Student: The target is an RNA polymerase sigma factor from Actinomycetes, or possibly one domain of it. The binder is a 63-residue minibinder.

Target sequence: MTAYPAGPQAGAPGAPAGTPGAAIGAPGAPAGRERPNVQVGDADLIRRSRTDPEVFAALFDRYSGMLYRYVSRRLGPEAAEDMVGETFLVAFSRRDRYDLAHHDARPWLFGIITKLISRHHRAEAARYRALRRSPVDGPVEGPADMVAAGVTATAARPALAEALAGLPRRDLDVLLLVAWGDLAYEEVARALDIPVGTVRSRLNRARRKVRAALGDTNPMHEEE

Starting binder: MSKKEEEDEKEDRVFLEFKKEFAKYWKELKKEYKKHGAPLDDLIYLYLFLKYKEKYMEEKMKE

This is the structural model for those sequences.
């Protein structure tokens, strides 16, 4: 690939279901149909790109926004454009090795970007610690259950940020691929090239460490 | 299919259901926060995601 596809469109609408940070203009599952390639499956796009490299741009158009949001959450927006670009450069160079039996390329792309993020583990931890210090206001009006949830989550932010900064990378990757990457367990297993049982055990360990850092007596936990 | 495999498949299905329900919840929370100019960030998302995932999975996996 001689020309690198343009980076994610800033302010593009939408977000994948269940993904945080779906701000106005954030990219997401593209209901906007700016590219008619949504009818063609990922494996077919990749297969065709082996003989017609320009076809690979459709994969970039489909997933760059999703990856941009994920990297932005982990490393900040300043790193996200370059890392998404590098992810697709690596993906393009490896398109001949993609297992075409997998119809969904998301695990493959998340696997690549997770390895790239790992090069920046110290910067990632520093970012979470910086977010710990950011000013935080909760909502003061609205449905009572949402106000209460917001107050509790806001109060927990500093401890959560510190917990993320302290998690071993293997546990952090699983936790965040599940929560921010919007992947099912089998998809995380493929992304990381580990057994799904390992995904479950790492997720449980990460969850326990986060709960311990937040204190099991968190006010929202009184029902236990 | 073994009992372990059946529980694993159920866990995966219930988790996918949780993701859909949480997406609805998060959308409404963002709407309320926007009305009041209060910031929502990825840490707030993560906290609520983990808290409600645990409760949802425990309840649904019991049947």
């Amino acid at each position: 690939m001689t020309a690198y596809p343009a980076g994610p469109q800033a302010g593009a609408p939408g977000a994948p279901a269940g993904t945080p940070g779906a701000a106005i203009g954030a990219p997401g599952a593209p209901a906007g149909r700016e590219r008619p390639n949504v009818q063609v499956g990922d494996a077919d796009l990749i297969r065709r790109s082996r003989t017609d490299p320009e076809v690979f741009a459709a994969l970039f158009d489909r997933y760059s926004g999703m990856l941009y949001r994920y990297v932005s959450r982990r490393l900040g927006p300043e790193a996200a454009e370059d890392m998404v670009g590098e992810t697709f450069l690596v993906a393009f160079s490896r398109r001949d090795r993609y297992d075409l039996a997998h119809h969904d390329a998301r695990p493959w792309l998340f696997g690549i970007i997770t390895k790239l993020i790992s090069r920046h583990h110290r910067a990632e931890a520093a970012r979470y610690r910086a977010l710990r210090r950011s000013p935080v206001d909760g909502p003061v009006e609205g449905p009572a259950d949402m106000v209460a949830a917001g107050v509790t989550a806001t109060a927990a932010r500093p401890a959560l940020a510190e917990a993320l900064a302290g998690l071993p990378r293997r546990d952090l990757d699983v936790l965040l691929l599940v929560a921010w990457g919007d992947l099912a367990y089998e998809e995380v297993a493929r992304a990381l090239d580990i057994p799904v049982g390992t995904v479950r055990s790492r997720l449980n360990r990460a969850r326990r460490k986060v709960r311990a850092a937040l204190g099991d007596t968190n006010p929202m936990h009184e029902e236990e | 299919m073994s009992k372990k495999e059946e529980e694993d498949e159920k866990e995966d299905r219930v988790f996918l259901e949780f993701k859909k329900e949480f997406a609805k919840y998060w959308k409404e929370l963002k709407k309320e926060y926007k009305k009041h100019g209060a910031p929502l960030d990825d840490l707030i998302y993560l906290y609520l995601f983990l808290k409600y995932k645990e409760k949802y999975m425990e309840e649904k996996m019991k049947e």

What is the site like?

Tutor: It is mostly helical, with nonpolar target residues such as L131, L160, L164 and V178, several arginines, and a loop around E141. The binder meets it with two helices joined by a loop. All structures here are computed, and every effect on binding comes from a calculated interface score, not an experiment.

Student: The first step makes Y33→L in helix 1 and K53→Y in helix 2. What happens?

Tutor: Predicted affinity rises, and both substitutions carry forward. Y53 keeps the lysine's hydrogen bond to target Y185 and adds contact with L203 and R207. L33 touches target P139, as the tyrosine did. An aromatic ring plausibly suits an arginine's surroundings better than a positive lysine, though neither substitution is tested alone.

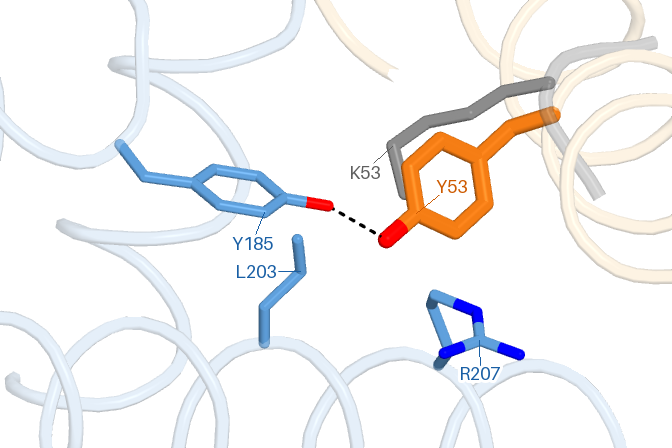
K53→Y beside target Y185, L203 and R207, with the old side chain gray, the new one orange and target residues blue. The close-ups each come from a single predicted structure, whose polar contacts are dashed; only those that persist from model to model count as bonds in the text.

Student: Building on that, what about D12→E with E54→R?

Tutor: The pair is inferior by the score to the best design so far. E12 keeps the salt bridge to target R200. E54, however, paired with target R207 and R211, and arginine loses both bridges and puts positive charge beside R211, the likelier problem.

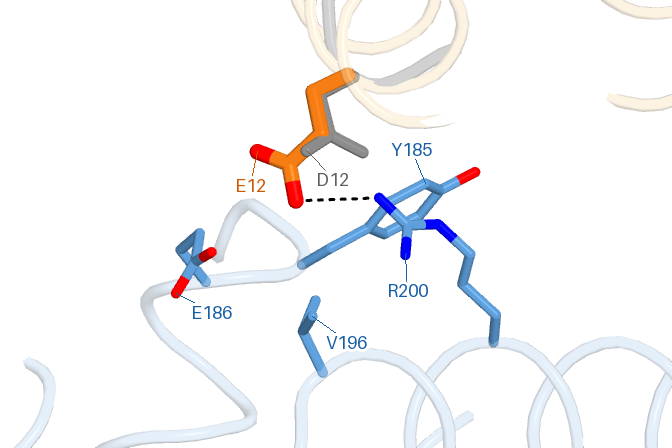
D12→E with target Y185, E186, V196 and R200.

Student: And D41→W in the loop, with F49→Y in helix 2?

Tutor: Predicted binding is much weaker. D41 formed a salt bridge with target R157, whereas tryptophan finds no lasting contact. Y49 stays against target V178 and A179 and adds a hydrogen bond to the V178 backbone. I suspect the lost bridge, but the hydroxyl could also carry a cost.

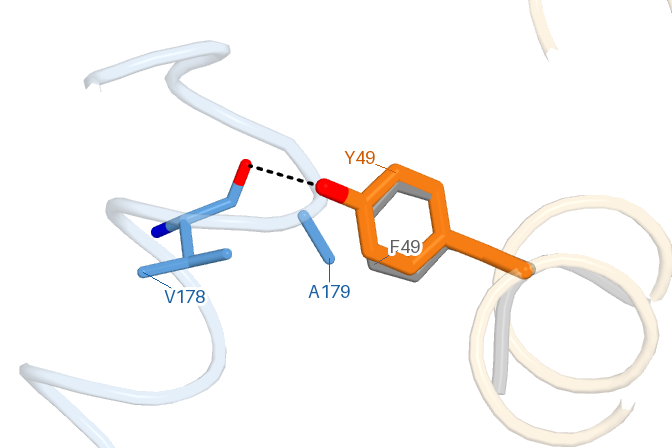
F49→Y with target V178 and A179.

Student: How do L16→Y and H36→K fare in helix 1?

Tutor: They are predicted to be harmful. L16 only grazed target A184, and tyrosine makes no consistent contact. H36 lay against target E141 and G142; lysine keeps just E141, without forming a salt bridge. These small losses give no clear explanation.

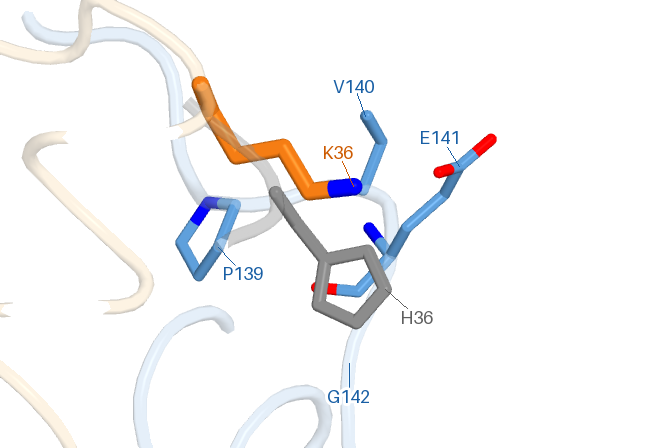
H36→K by target P139, V140, E141 and G142.

Student: What of Y25→H with Y53→N?

Tutor: Predicted affinity falls. Position 25 loses only a faint touch on target A149. N53 hydrogen-bonds to target R207 but gives up the ring's packing and its bond to Y185, while binder E54 loses its R207 bridge. A small polar residue probably covers this patch too poorly.

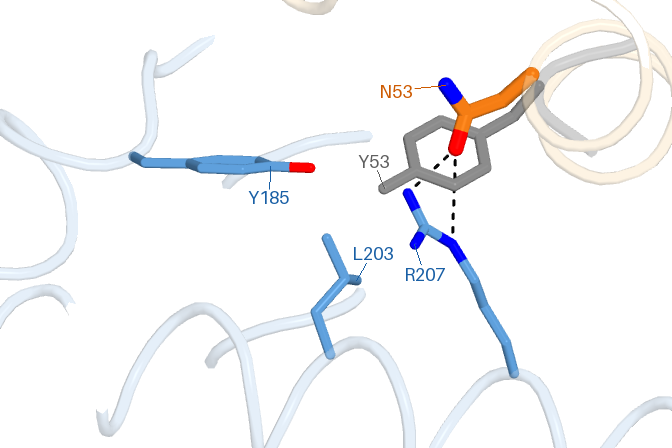
Y53→N with target Y185, L203 and R207.

Student: Suppose D12→E is paired with Y52→F.

Tutor: That is predicted to be tolerated, with no real gain, so it is not kept. E12 now rests against target Y185 without bridging to R200, and neither residue at 52 holds a target contact. This supports blaming E54→R in the second step.

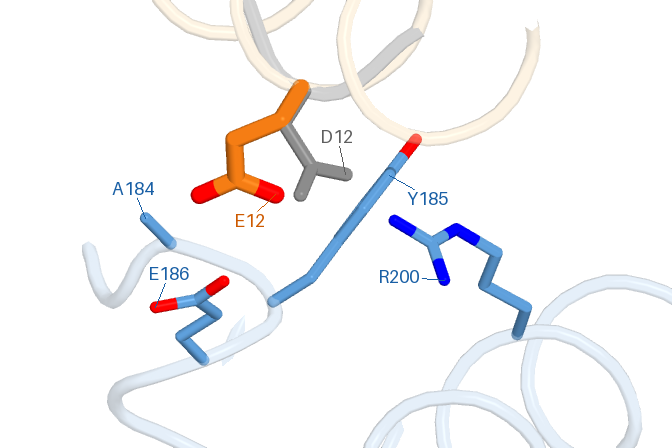
D12→E near target A184, Y185, E186 and R200.

Student: What comes of D41→Y and M57→H?

Tutor: They are predicted to be severely damaging. The binder cannot be placed reliably, so new contacts are unknown. M57 only brushed target Y185, whereas D41 paired with R157. Both steps putting an aromatic at 41 fare badly, suggesting that its negative charge matters.

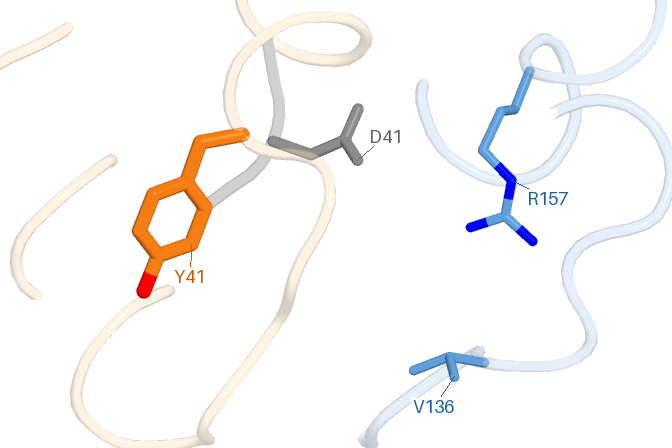
D41→Y with target V136 and R157.

Student: And L29→A in helix 1, with Y52→R in helix 2?

Tutor: The pair is predicted to be harmless, though no better, and is left behind. Alanine still reaches target M146, as leucine did, and R52 engages the target no more than tyrosine. Both positions seem to have some latitude.

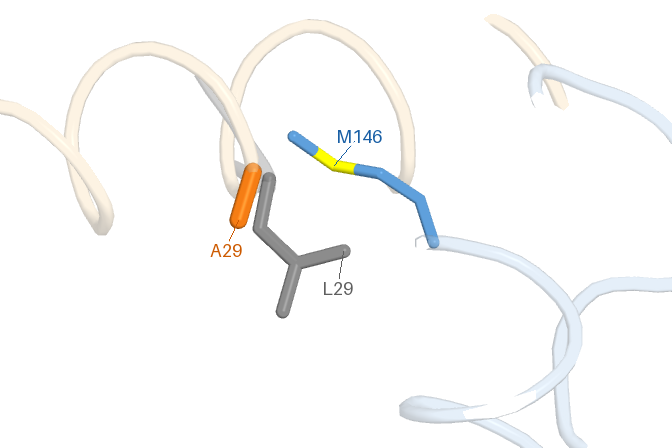
L29→A beside target M146.

Student: How about A38→D in the loop, with E54→I?

Tutor: Predicted binding weakens. Residue 38 only skims the target loop near P139 either way. I54 touches target R207 but cannot form the salt bridges to R207 and R211. Since both reversing and removing this charge accompany a decline, 54 probably needs an acid.

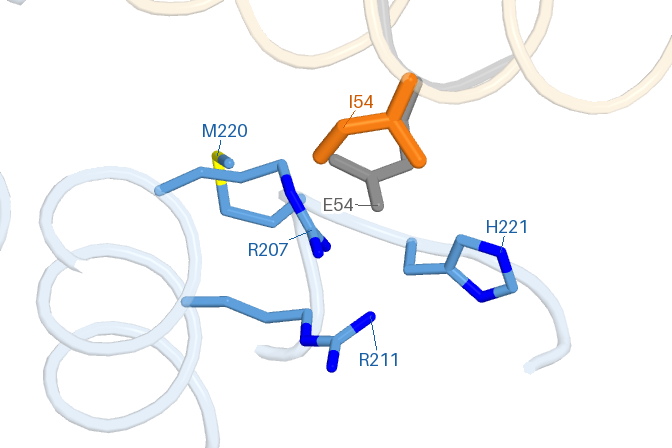
E54→I with target R207, R211, M220 and H221.

Student: Next are F15→R and F49→K, one in each helix.

Tutor: Predicted affinity falls steeply, and no trustworthy binding arrangement emerges. F15 lay against target V178, A184 and Y185, and F49 against V178 and A179. Charged side chains would be costly to bury on that largely nonpolar patch, though the blame cannot be divided.

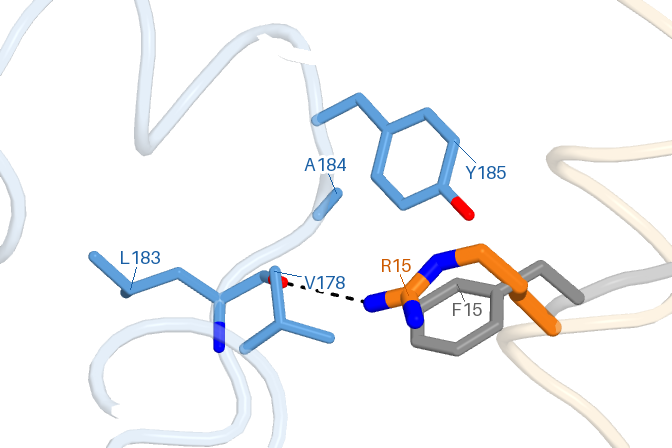
F15→R with target V178, L183, A184 and Y185.

Student: What do L43→V and Y47→D do in helix 2?

Tutor: They are far inferior by the score, and the binder's placement becomes uncertain. L43 nestled among target L131, R157, L160 and A161, while Y47 covered a patch including A153, A156 and L214. Valine has less reach, and aspartate swaps a broad ring for a charge, so both could undermine packing.

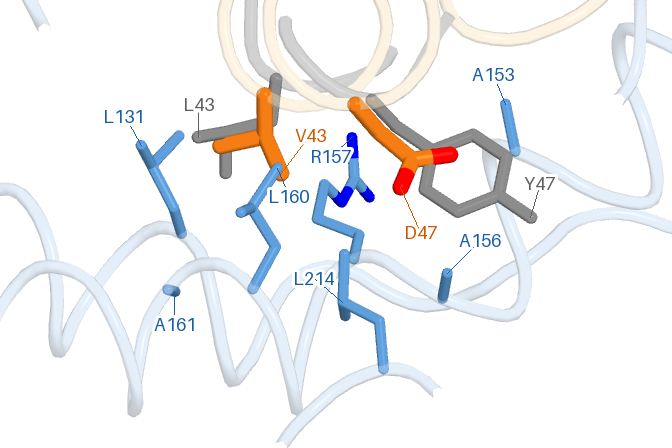
L43→V and Y47→D amid target L131, A153, A156, R157, L160, A161 and L214.

Student: And D8→E with D12→N, early in helix 1?

Tutor: Predicted affinity is essentially unchanged, and neither is adopted. E8 preserves the salt bridge to target R200. N12 trades its own R200 bridge for a hydrogen bond and removes a negative charge near target E186. Those effects may cancel.

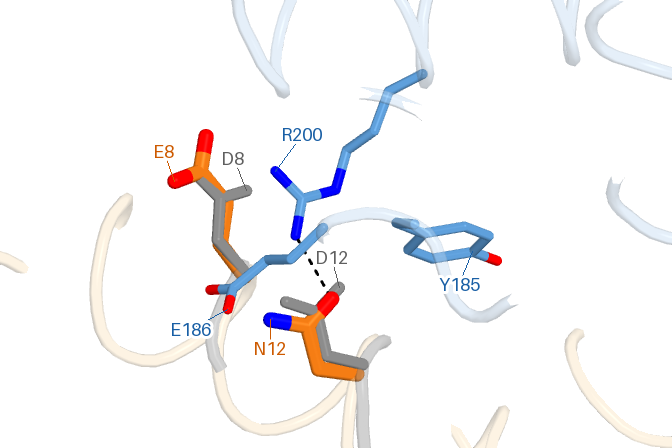
D8→E and D12→N with target Y185, E186 and R200.

Student: What if the substitutions are D8→L and Y53→I?

Tutor: These are predicted to be damaging. L8 touches target R200 but cannot pair with its charge. I53 scarcely reaches target R207 and loses Y185 and L203. Either loss could matter; at 53, hydrophobicity alone does not reproduce tyrosine's contacts.

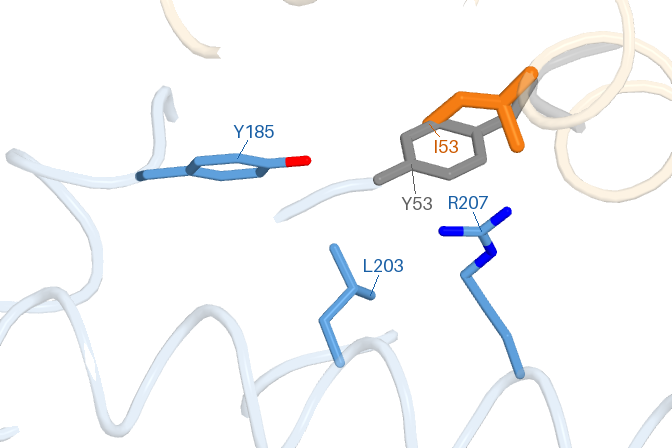
Y53→I with target Y185, L203 and R207.

Student: How do D42→W and L46→W turn out in helix 2?

Tutor: Predicted binding is far weaker, with no dependable model of the complex. D42 had a salt bridge to target R73 and a backbone hydrogen bond to W180. L46 fitted against target L160, L164, L176 and W180. Two bulky rings probably crowd this region, besides removing the charge pair.

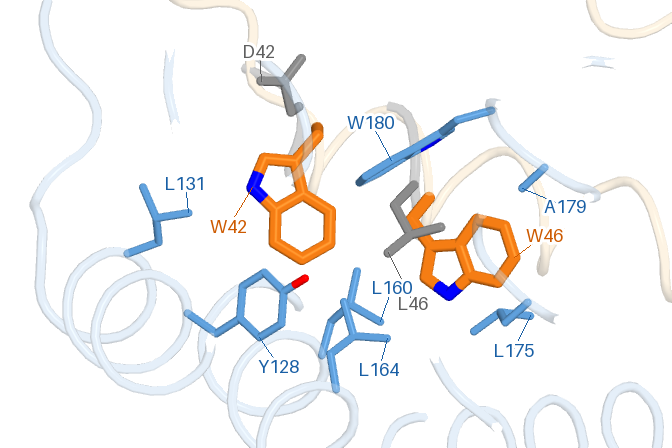
D42→W and L46→W among target Y128, L131, L160, L164, L175, A179 and W180.

Student: What about D12→Y with Y45→L?

Tutor: The pair is predicted to be very harmful, and the binder shifts position. Y12 exchanges the bridge to target R200 for contact with Y185. Y45 lay against target W180 and hydrogen-bonded to the A179 backbone; leucine only grazes R73 and W180. Tolerated steps also lose that bond or that bridge, so lost ring packing or new bulk at 12 seems likelier.

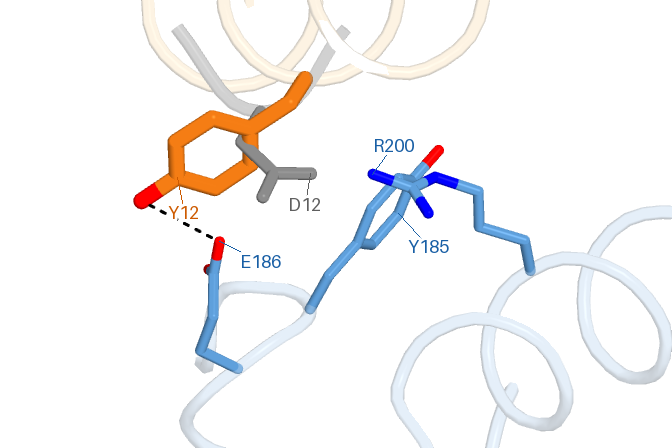
D12→Y with target Y185, E186 and R200.

Student: And H36→N in helix 1, with L48→Y in helix 2?

Tutor: They are predicted to be advantageous, and this becomes the best design so far. N36 stays against target E141, gains a backbone-to-backbone hydrogen bond with it, and reaches M146. Y48 keeps leucine's contact with target A153 and adds a hydrogen bond to the A149 backbone. Both bonds may help, but their shares are unknown.

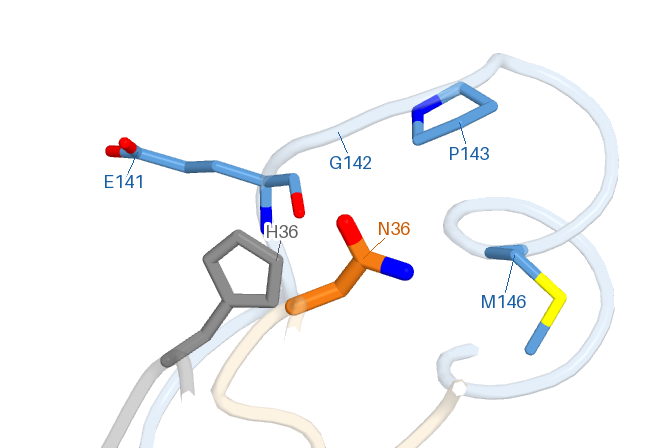
H36→N by target E141, G142, P143 and M146.

Student: From that design, what do L43→F and Y47→R give?

Tutor: Predicted affinity drops sharply. F43 keeps leucine's partners and adds target Y128 and L164, so more contacts guarantee nothing. R47 retains target A156 but loses A153 and P219, and binder N36 loses its backbone bond to E141. The larger ring may pry at the interface, or arginine may suit the nonpolar patch poorly.

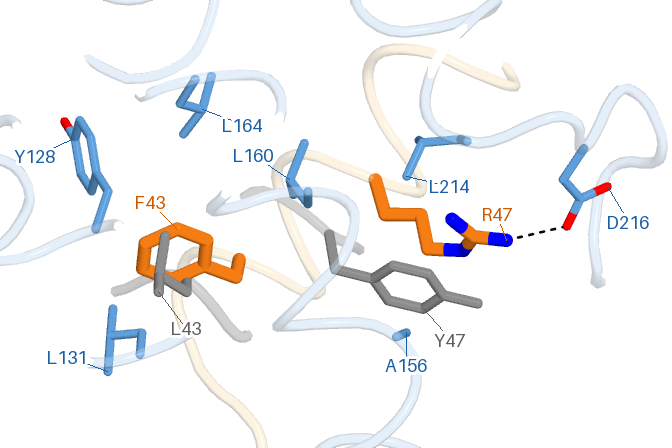
L43→F and Y47→R with target Y128, L131, A156, L160, L164, L214 and D216.

Student: And K19→N in helix 1, with L43→Q?

Tutor: By the score, that is greatly inferior. K19 had a salt bridge to target D182 and a hydrogen bond to its backbone; the shorter asparagine makes neither. Polar Q43 only brushes the pocket leucine occupied. Either could explain the result.

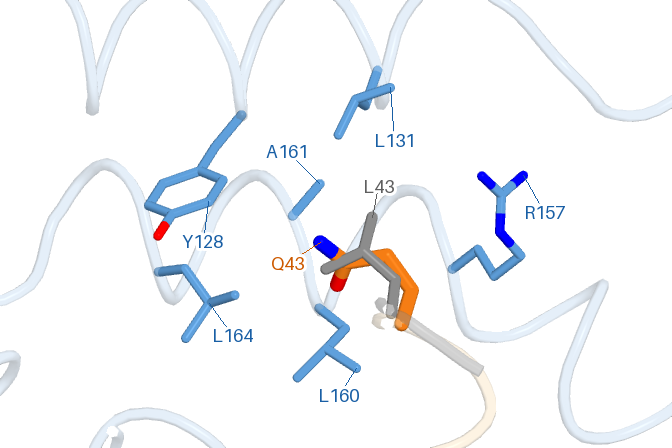
L43→Q with target Y128, L131, R157, L160, A161 and L164.

Student: Which design is best overall?

Tutor: The one carrying Y33→L, H36→N, L48→Y and K53→Y. Its predicted binding is stronger than the starting design's, and its interface is modelled with confidence.

Final binder: MSKKEEEDEKEDRVFLEFKKEFAKYWKELKKELKKNGAPLDDLIYLYYFLKYYEKYMEEKMKE

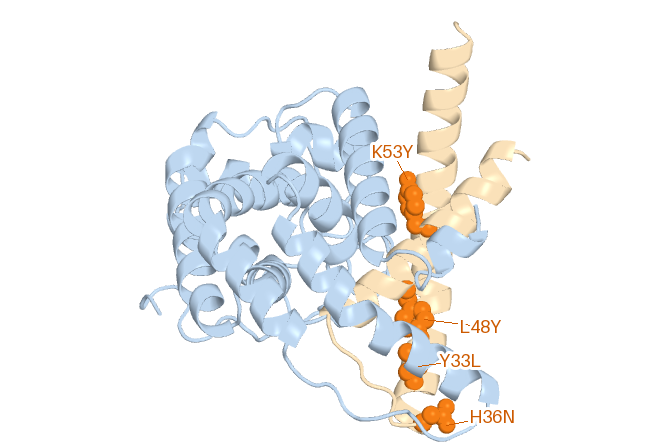
The final complex, with the target pale blue, the binder pale orange and side chains that differ from the start as orange spheres.

Student: So what does this target want from a binder?

Tutor: The predictions favor a well-fitted hydrophobic core: binder L43 and L46 around target L160, F15 and F49 around V178, Y45 against W180, and Y47 over A153 and A156. Around it, they favor acids facing the target's arginines, with D41 at R157, D42 at R73, E54 at R207 and R211, and an acid at 8 for R200, plus K19 opposite target D182.

They also favor tyrosines at 48 and 53, which both pack and hydrogen-bond, and asparagine at 36 beside the target loop. Leucine serves at 33, and positions 29 and 52 look permissive, as does 12 for modest polar changes. Since substitutions always come in pairs, each preference is an inference. The predictions argue against putting charge in the core, changing the size or polarity of L43, crowding L46, or removing the acids at 41, 42 and 54.